# Editing an antibody against a Propionibacteriales cupin protein

The starting design was an antibody Fv that had no well-defined position on its target, a cupin domain-containing protein from Propionibacteriales. All structures and outcomes here came from computer prediction, and real binding may differ.

Target: MINPHLRTGVRNDRAPAVVTADQLTVETRQSAGATRIAAIHRGMGADRIWLGKVLNDPAYRSVPHHHAGAETGGYVLEGKARIYFGEGYREYYDLDEGDFVQVPPWLPHIECNRSKDARLVWLTARTPDNLVVNLPDVDLPPSEFAS

Starting design: VH: EVQLVESGGGLIQPGGSLRLSCAASGLTISFNYMSWVRQAPGKGLEWVSVIFSVGMKEYADSVKGRFTISRDNSKNTLYLQMNSLRAEDTAVYYCARMSTDGFSWGQGTLVTVSS VL: DIQMTQSPSSLSASVGDRVTITCQASQDIYTALNWYQQKPGKAPKLLIYDASTLHTGVPSRFSGSGSGTDFTFTISSLQPEDIATYYCQQTLEPLSTFGQGTRLEIK

Structure prediction before any mutation:
Amino acid sequence: MINPHLRTGVRNDRAPAVVTADQLTVETRQSAGATRIAAIHRGMGADRIWLGKVLNDPAYRSVPHHHAGAETGGYVLEGKARIYFGEGYREYYDLDEGDFVQVPPWLPHIECNRSKDARLVWLTARTPDNLVVNLPDVDLPPSEFAS
Amino acid sequence: EVQLVESGGGLIQPGGSLRLSCAASGLTISFNYMSWVRQAPGKGLEWVSVIFSVGMKEYADSVKGRFTISRDNSKNTLYLQMNSLRAEDTAVYYCARMSTDGFSWGQGTLVTVSS
Amino acid sequence: DIQMTQSPSSLSASVGDRVTITCQASQDIYTALNWYQQKPGKAPKLLIYDASTLHTGVPSRFSGSGSGTDFTFTISSLQPEDIATYYCQQTLEPLSTFGQGTRLEIK
């Protein structure tokens, strides 16, 4: 069993590096209701890109946050998502399985799992690294989930 | 091309007020992380304030309660209202935007607080 | 908030020398660090962002490295036009903070 947090060996700049699905069985936990599993990261030798899976429990809502200078590409591998943004977090986009989203650097947002009974799985890429800056919580969250 | 042009600086007595403006072109202020950064004569750079696209604002402890960052989205302009000015607020004030493809700084506007 | 300690505060070197400036963060900032060059009377100019990425149009003699808390800025072969004050800046948190600056002069 291989821990995906650990380096998988000596870096070889003349060859591709492979991280197999088996190597992802060890989870990296960030907060209650969300699990981040790094696949491509500095620990395995990547210098300019982070790529991983992010699992959100049913009904999960993140705290407000942004990714500092990092740019994010997200893909909904499984489930239903919502991302709140804009003035007072009053704007949102809903995303379904197969949808892509780009989040610019420094943009505060809140992501949610719109399902009360199924998990949400993202494939997430972030350049150059997985930077996360949590912001003060909001007293009045954005609109309720759509049915 | 992004351009940020500050204005509104000048000489003011301690306790006075000034409003700085930053006119932007080549970017939309309401979509961006916008900041004021200052530099006292012969000193280093000091972060003063930021406004996010969501409207959240943050301030350095040294200016909390005296300075207010704001924006007018219809004019694409960032503001810094400076009240209860002190001698230590004397500096060149820069408007700045942070992004993945770099950052943009204005040319700065000088504020001098002196009797 | 995150404190940035920059070293040395001033430096004299000859044209052609390798120049090294360091910056230490009071906590892990990953790679969220920029380097700026400022000449007298001018706004700061971005040289390097995300610790090691050279900004467009910046000469290749400039480089940056590091992650976590310890960062290094290097000029591989000092040129006369590189006389300036250099600053690091953490870009992780909204209360962005700068190092105190390093004044670089030619001997």

H: and L: mark the antibody's heavy and light chains, and unprefixed residues belong to the target. Numbering runs sequentially along each chain. Each mutant was made from the best design so far and compared with it.

## CDR-L1, CDR-H2 and CDR-H3

H:S99→G/L:Y30→R was predicted to be neutral for binding. Removing a small side chain in CDR-H3 and adding a positive charge in CDR-L1 left the antibody unsettled, and the starting design was kept.

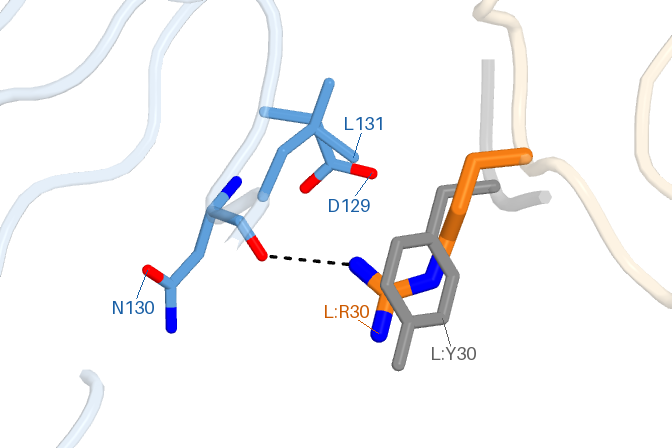
L:Y30→R near D129, N130 and L131, with the old side chain gray, the new one orange and target residues blue. The close-ups each come from a single predicted structure, whose polar contacts are dashed; only those that persist from model to model count as bonds in the text.

Against the starting design, H:S53→I/L:Y30→V lowered predicted affinity. Both edits introduced branched hydrophobic side chains, in CDR-H2 and CDR-L1, but neither could be blamed individually.

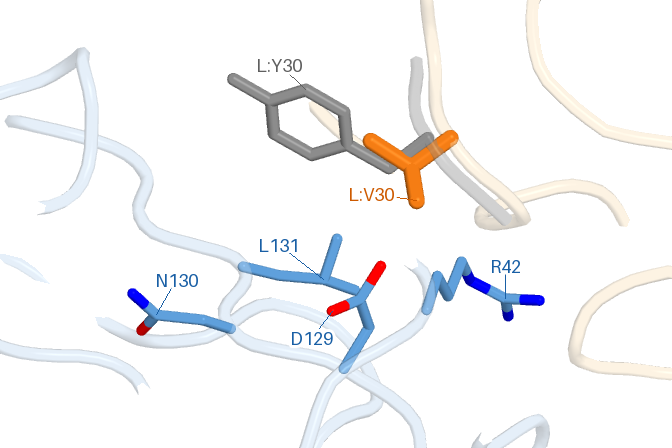
L:Y30→V with R42, D129, N130 and L131.

H:G55→A made the antibody bind worse in the model. Glycine allows backbone turns that other residues resist, so even a methyl group may have strained CDR-H2, though no reliable contacts were available to confirm it.

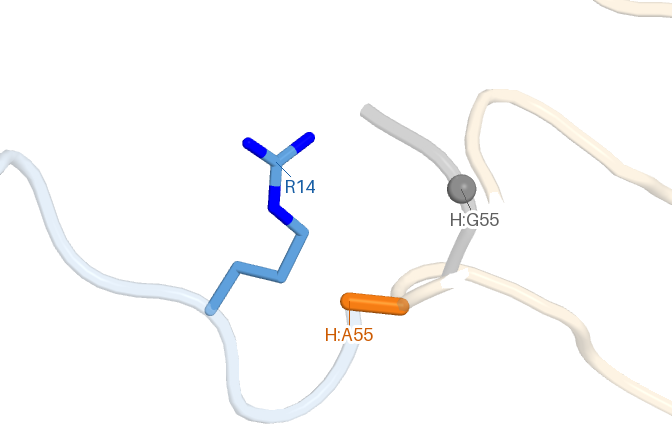
H:G55→A near R14, with the old binder overlaid on the new pose.

The prediction for H:S53→F/L:E93→G was a loss of binding. CDR-H2 gained an aromatic ring and CDR-L3 shed a negative charge, with the placement still uncertain.

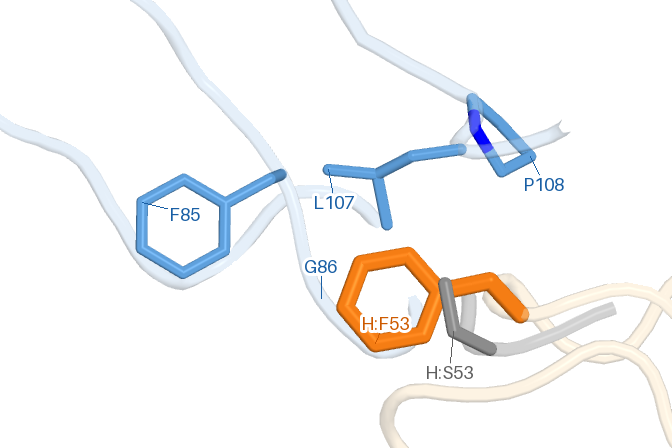
H:S53→F with F85, G86, L107 and P108.

With H:S53→F alone, the mutant was again expected to bind more weakly than the starting design. The phenylalanine was therefore enough to cause a setback without the light-chain edit.

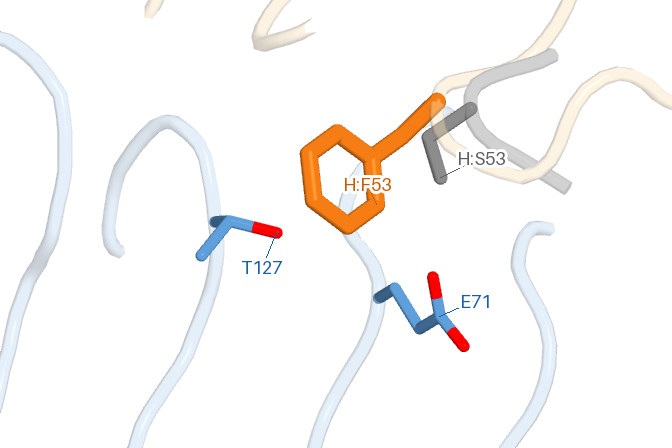
H:S53→F near E71 and T127, with the old binder overlaid on the new pose.

H:S53→D was also predicted to be unfavorable. Mutants with aliphatic, aromatic and acidic replacements had all fared worse, suggesting that CDR-H2 relied on serine's small size or its hydroxyl. None gave a pose firm enough to test that idea.

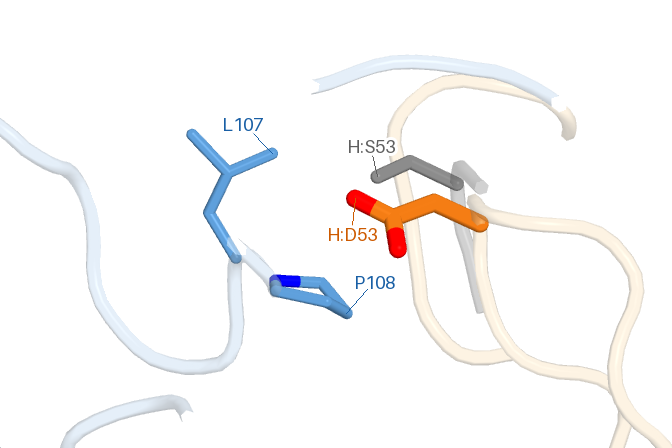
H:S53→D beside L107 and P108.

Relative to the starting design, H:G55→K reduced computed affinity, and the pose stayed unresolved. Lysine and alanine differ in size and charge, so their shared result pointed to the loss of glycine's backbone freedom.

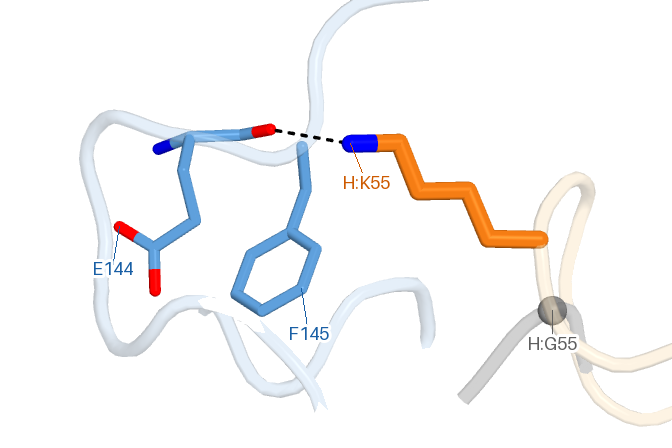
H:G55→K near E144 and F145, with the old binder overlaid on the new pose.

H:T100→I worsened modelled binding. It traded a CDR-H3 hydroxyl for more hydrocarbon, but no dependable contacts explained the result.

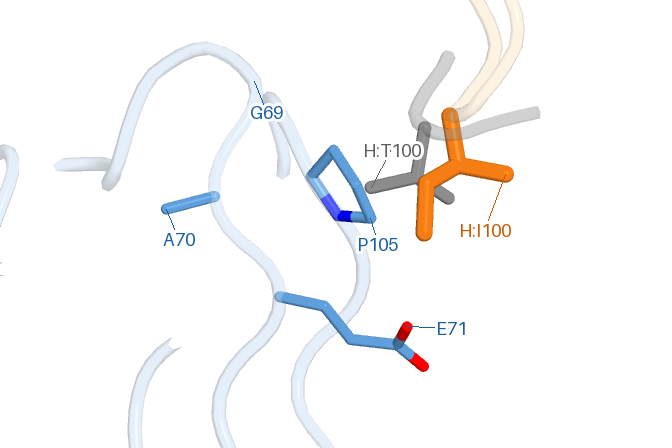
H:T100→I with G69, A70, E71 and P105.

## The light-chain loops

L:Y30→N was a predicted gain and became the best design so far. The antibody now took a defined position, with this CDR-L1 asparagine hydrogen-bonding to R42 and D129 and resting against L131. An amide can both accept and donate hydrogen bonds, which suits neighboring basic and acidic residues. Its short reach may also have mattered: tyrosine and arginine are longer, while valine has no polar group.

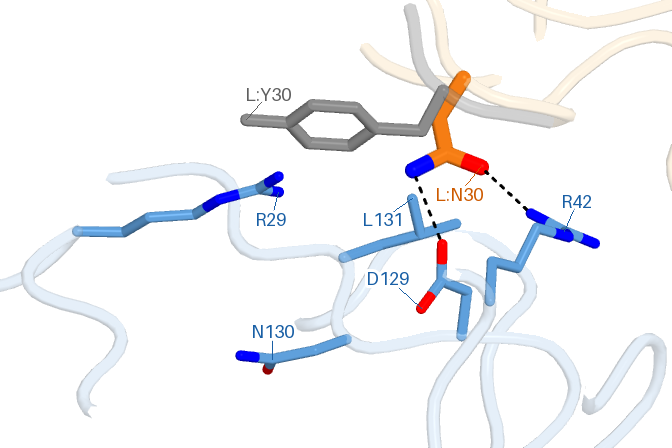
L:Y30→N with R29, R42, D129, N130 and L131.

The L:T91→H/L:P94→V mutant was expected to bind far more weakly than the best design so far. In CDR-L3, L:T91 had lain against W106 and L:P94 had grazed V133; after the edits, the defined pose was gone. Histidine may have crowded the tryptophan, or valine may have reshaped the loop.

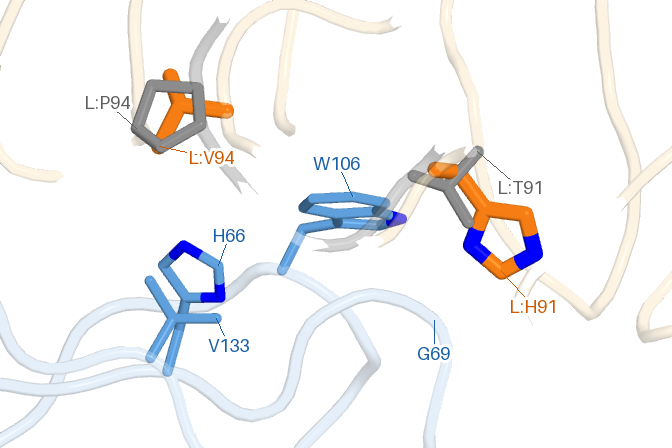
L:T91→H/L:P94→V with H66, G69, W106 and V133.

## CDR-L2 and the heavy-chain loops

H:V54→I/L:D50→S was predicted to be strongly unfavorable. H:V54 in CDR-H2 had nestled against G86, Y89 and P108, with a backbone-to-backbone hydrogen bond to G88, while L:D50 in CDR-L2 had touched P128. The mutant lost its stable placement. A backbone hydrogen bond requires a close approach, which isoleucine's extra carbon could have obstructed, although the serine might also have been responsible.

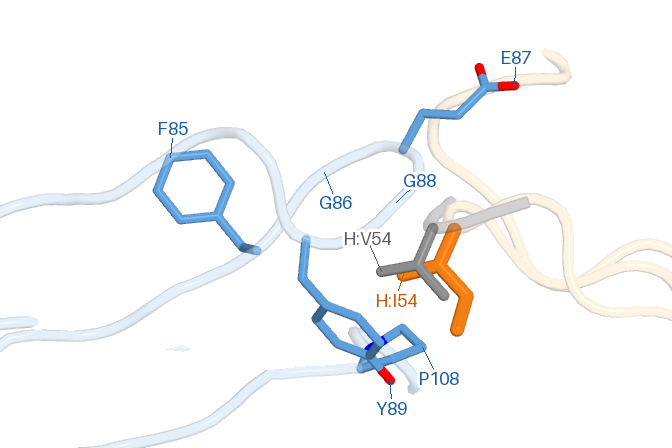
H:V54→I with F85, G86, E87, G88, Y89 and P108.

Compared with the best design so far, H:Y33→W sharply lowered predicted affinity. The CDR-H1 tyrosine had packed against W106, whereas the mutant had no reliable pose. Two aromatic residues can pack well together, but a double ring was probably too bulky here.

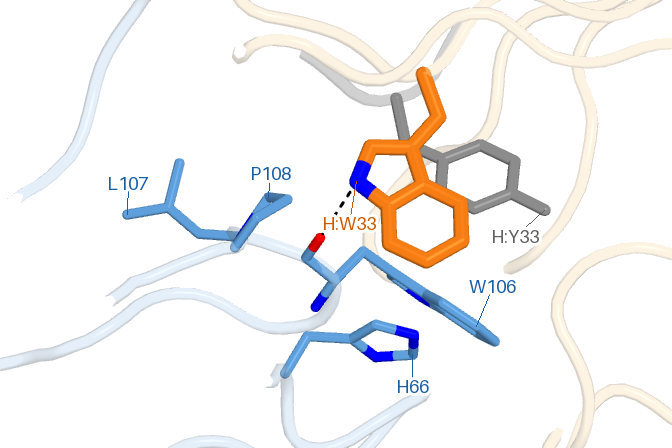
H:Y33→W with H66, W106, L107 and P108.

H:V54→I/L:D50→N made the modelled binding much worse. The antibody again lost the pose that had placed H:V54 on the G86–Y89 loop and L:D50 on P128. Asparagine preserves aspartate's shape, which cast suspicion on the shared isoleucine. Both mutants also removed the negative charge at L:50, however, so the cause remained open.

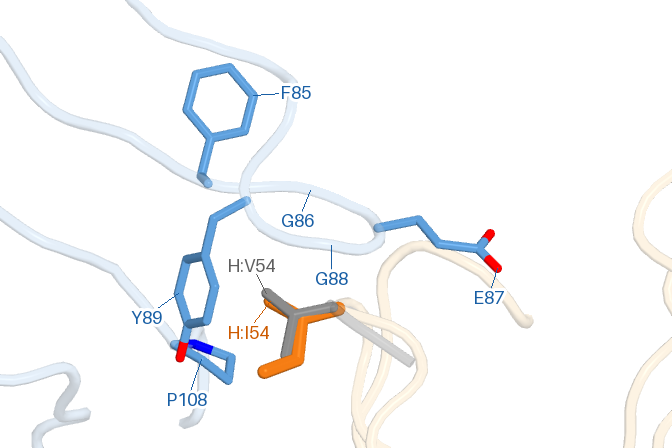
H:V54→I with the F85–Y89 stretch and P108.

The prediction for H:S99→R was a large loss. This CDR-H3 serine had only brushed W106, yet arginine left the whole antibody without a settled position. A long, charged side chain may have disturbed the loop itself, since so faint a contact hardly explained the drop.

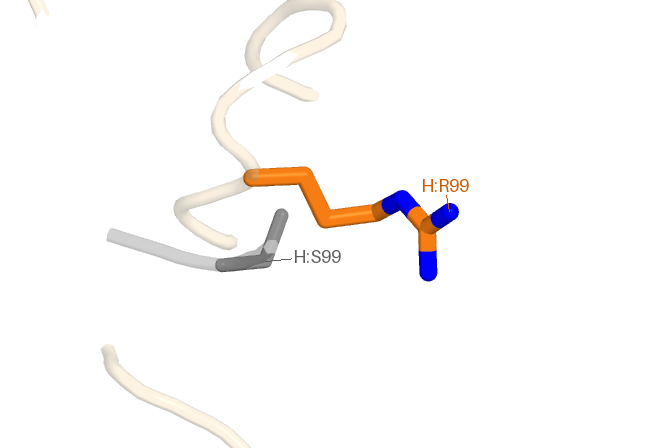
H:S99→R, with no target residue near enough to be drawn.

## The surfaces facing W106 and P128–L131

The H:Y33→L/L:T31→Y mutant was expected to bind more strongly, and it replaced the best design so far. Leucine kept the packing on W106, showing that this contact did not require an aromatic ring. In CDR-L1, threonine had only skimmed R42 and P128, whereas tyrosine lay against P128, D129 and L131. Its broad ring suited the proline and leucine surfaces and plausibly outweighed the accompanying loss of L:D50's contact with P128. Neither edit was tested alone, so the credit could not be divided.

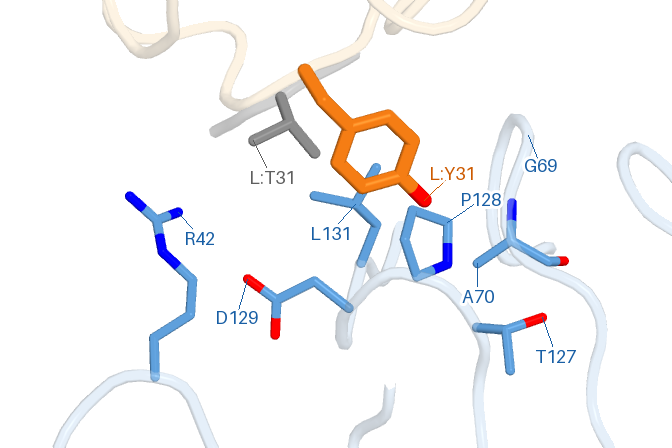
L:T31→Y with R42, P128, D129 and L131.

H:M98→P was neutral for predicted binding and was not kept. Proline packed on W106 from CDR-H3 just as methionine had, while L:L92 lost contact with V133. Either nonpolar side chain apparently served against the tryptophan.

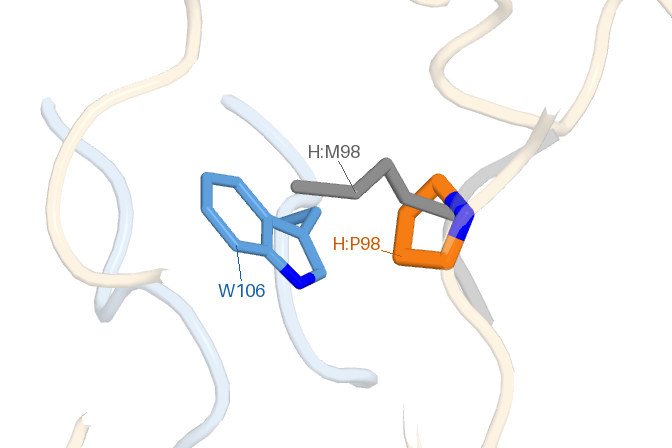
H:M98→P beside W106.

Against the best design so far, H:M98→P/L:P94→A greatly raised predicted affinity, and both edits were kept. H:P98 preserved the packing on W106. L:P94 had made no consistent target contact, but alanine now reached W106 too. Elsewhere, L:D50 regained P128 and H:T100 lost its contact with P105.

Because H:M98→P alone had been neutral, L:P94→A made the difference, at least alongside that proline. Removing the ring at L:94 may have let CDR-L3 relax and bring a small methyl group up to the tryptophan. The earlier valine there had been larger and paired with L:T91→H, so it did not contradict this reading.

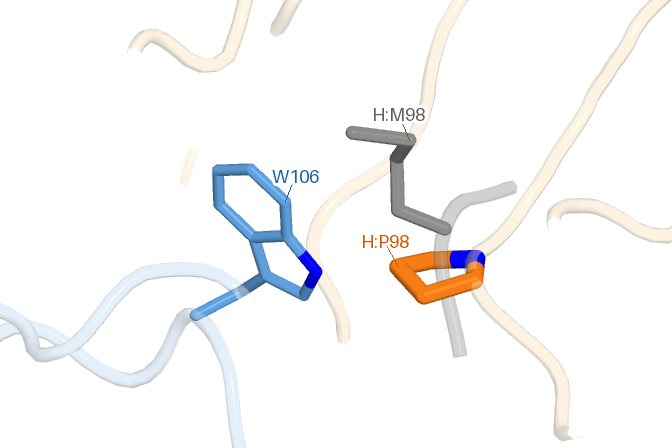
H:M98→P beside W106.

## What this target wants from a binder

The best design overall carried H:Y33→L/H:M98→P/L:Y30→N/L:T31→Y/L:P94→A. It had a confidently modelled interface and was predicted to bind far better than the starting design.

Final design: VH: EVQLVESGGGLIQPGGSLRLSCAASGLTISFNLMSWVRQAPGKGLEWVSVIFSVGMKEYADSVKGRFTISRDNSKNTLYLQMNSLRAEDTAVYYCARPSTDGFSWGQGTLVTVSS VL: DIQMTQSPSSLSASVGDRVTITCQASQDINYALNWYQQKPGKAPKLLIYDASTLHTGVPSRFSGSGSGTDFTFTISSLQPEDIATYYCQQTLEALSTFGQGTRLEIK

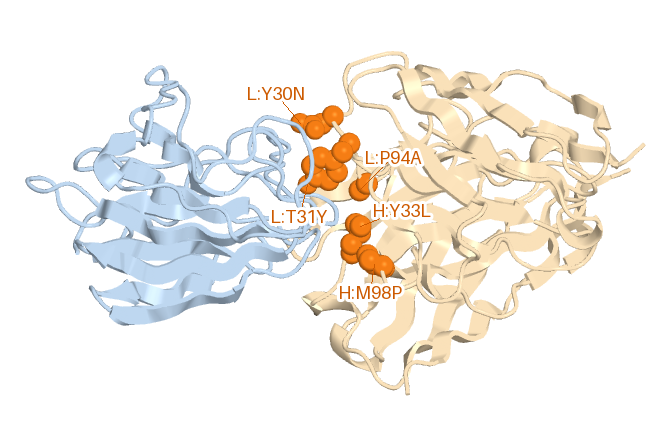
The final complex, with the target pale blue, the binder pale orange and side chains that differ from the start as orange spheres.

The predictions favored surrounding W106 with modestly sized nonpolar side chains from both chains: H:L33, H:P98 and L:A94.

Along P128–V133, they favored a short amide at L:30 beside an aromatic ring at L:31. In the final model, L:Y31 packed on R42, P128, D129 and L131 and hydrogen-bonded to the D129 backbone, while L:N30 retained only its packing on L131. L:D50 touched P128, and L:L92 supplied hydrophobic cover for L131 and V133.

The rest of the modelled interface used unchanged heavy-chain residues. H:V54 fitted against G86, Y89 and P108 and kept its backbone bond to G88. Hydrophobic H:F52 lay on H66 and P108, H:M56 lay on L135 and P136, and the framework's H:R71 formed a salt bridge with E87.

The predictions argued against replacing H:S53 or H:G55, and against tryptophan at H:33, arginine at H:99 or isoleucine at H:100. Paired edits at H:54 and L:50, and L:T91→H/L:P94→V, were also disfavored. On the whole, the models preferred compact side chains around W106 and in the H:53–55 turn, with added aromatic bulk at L:31.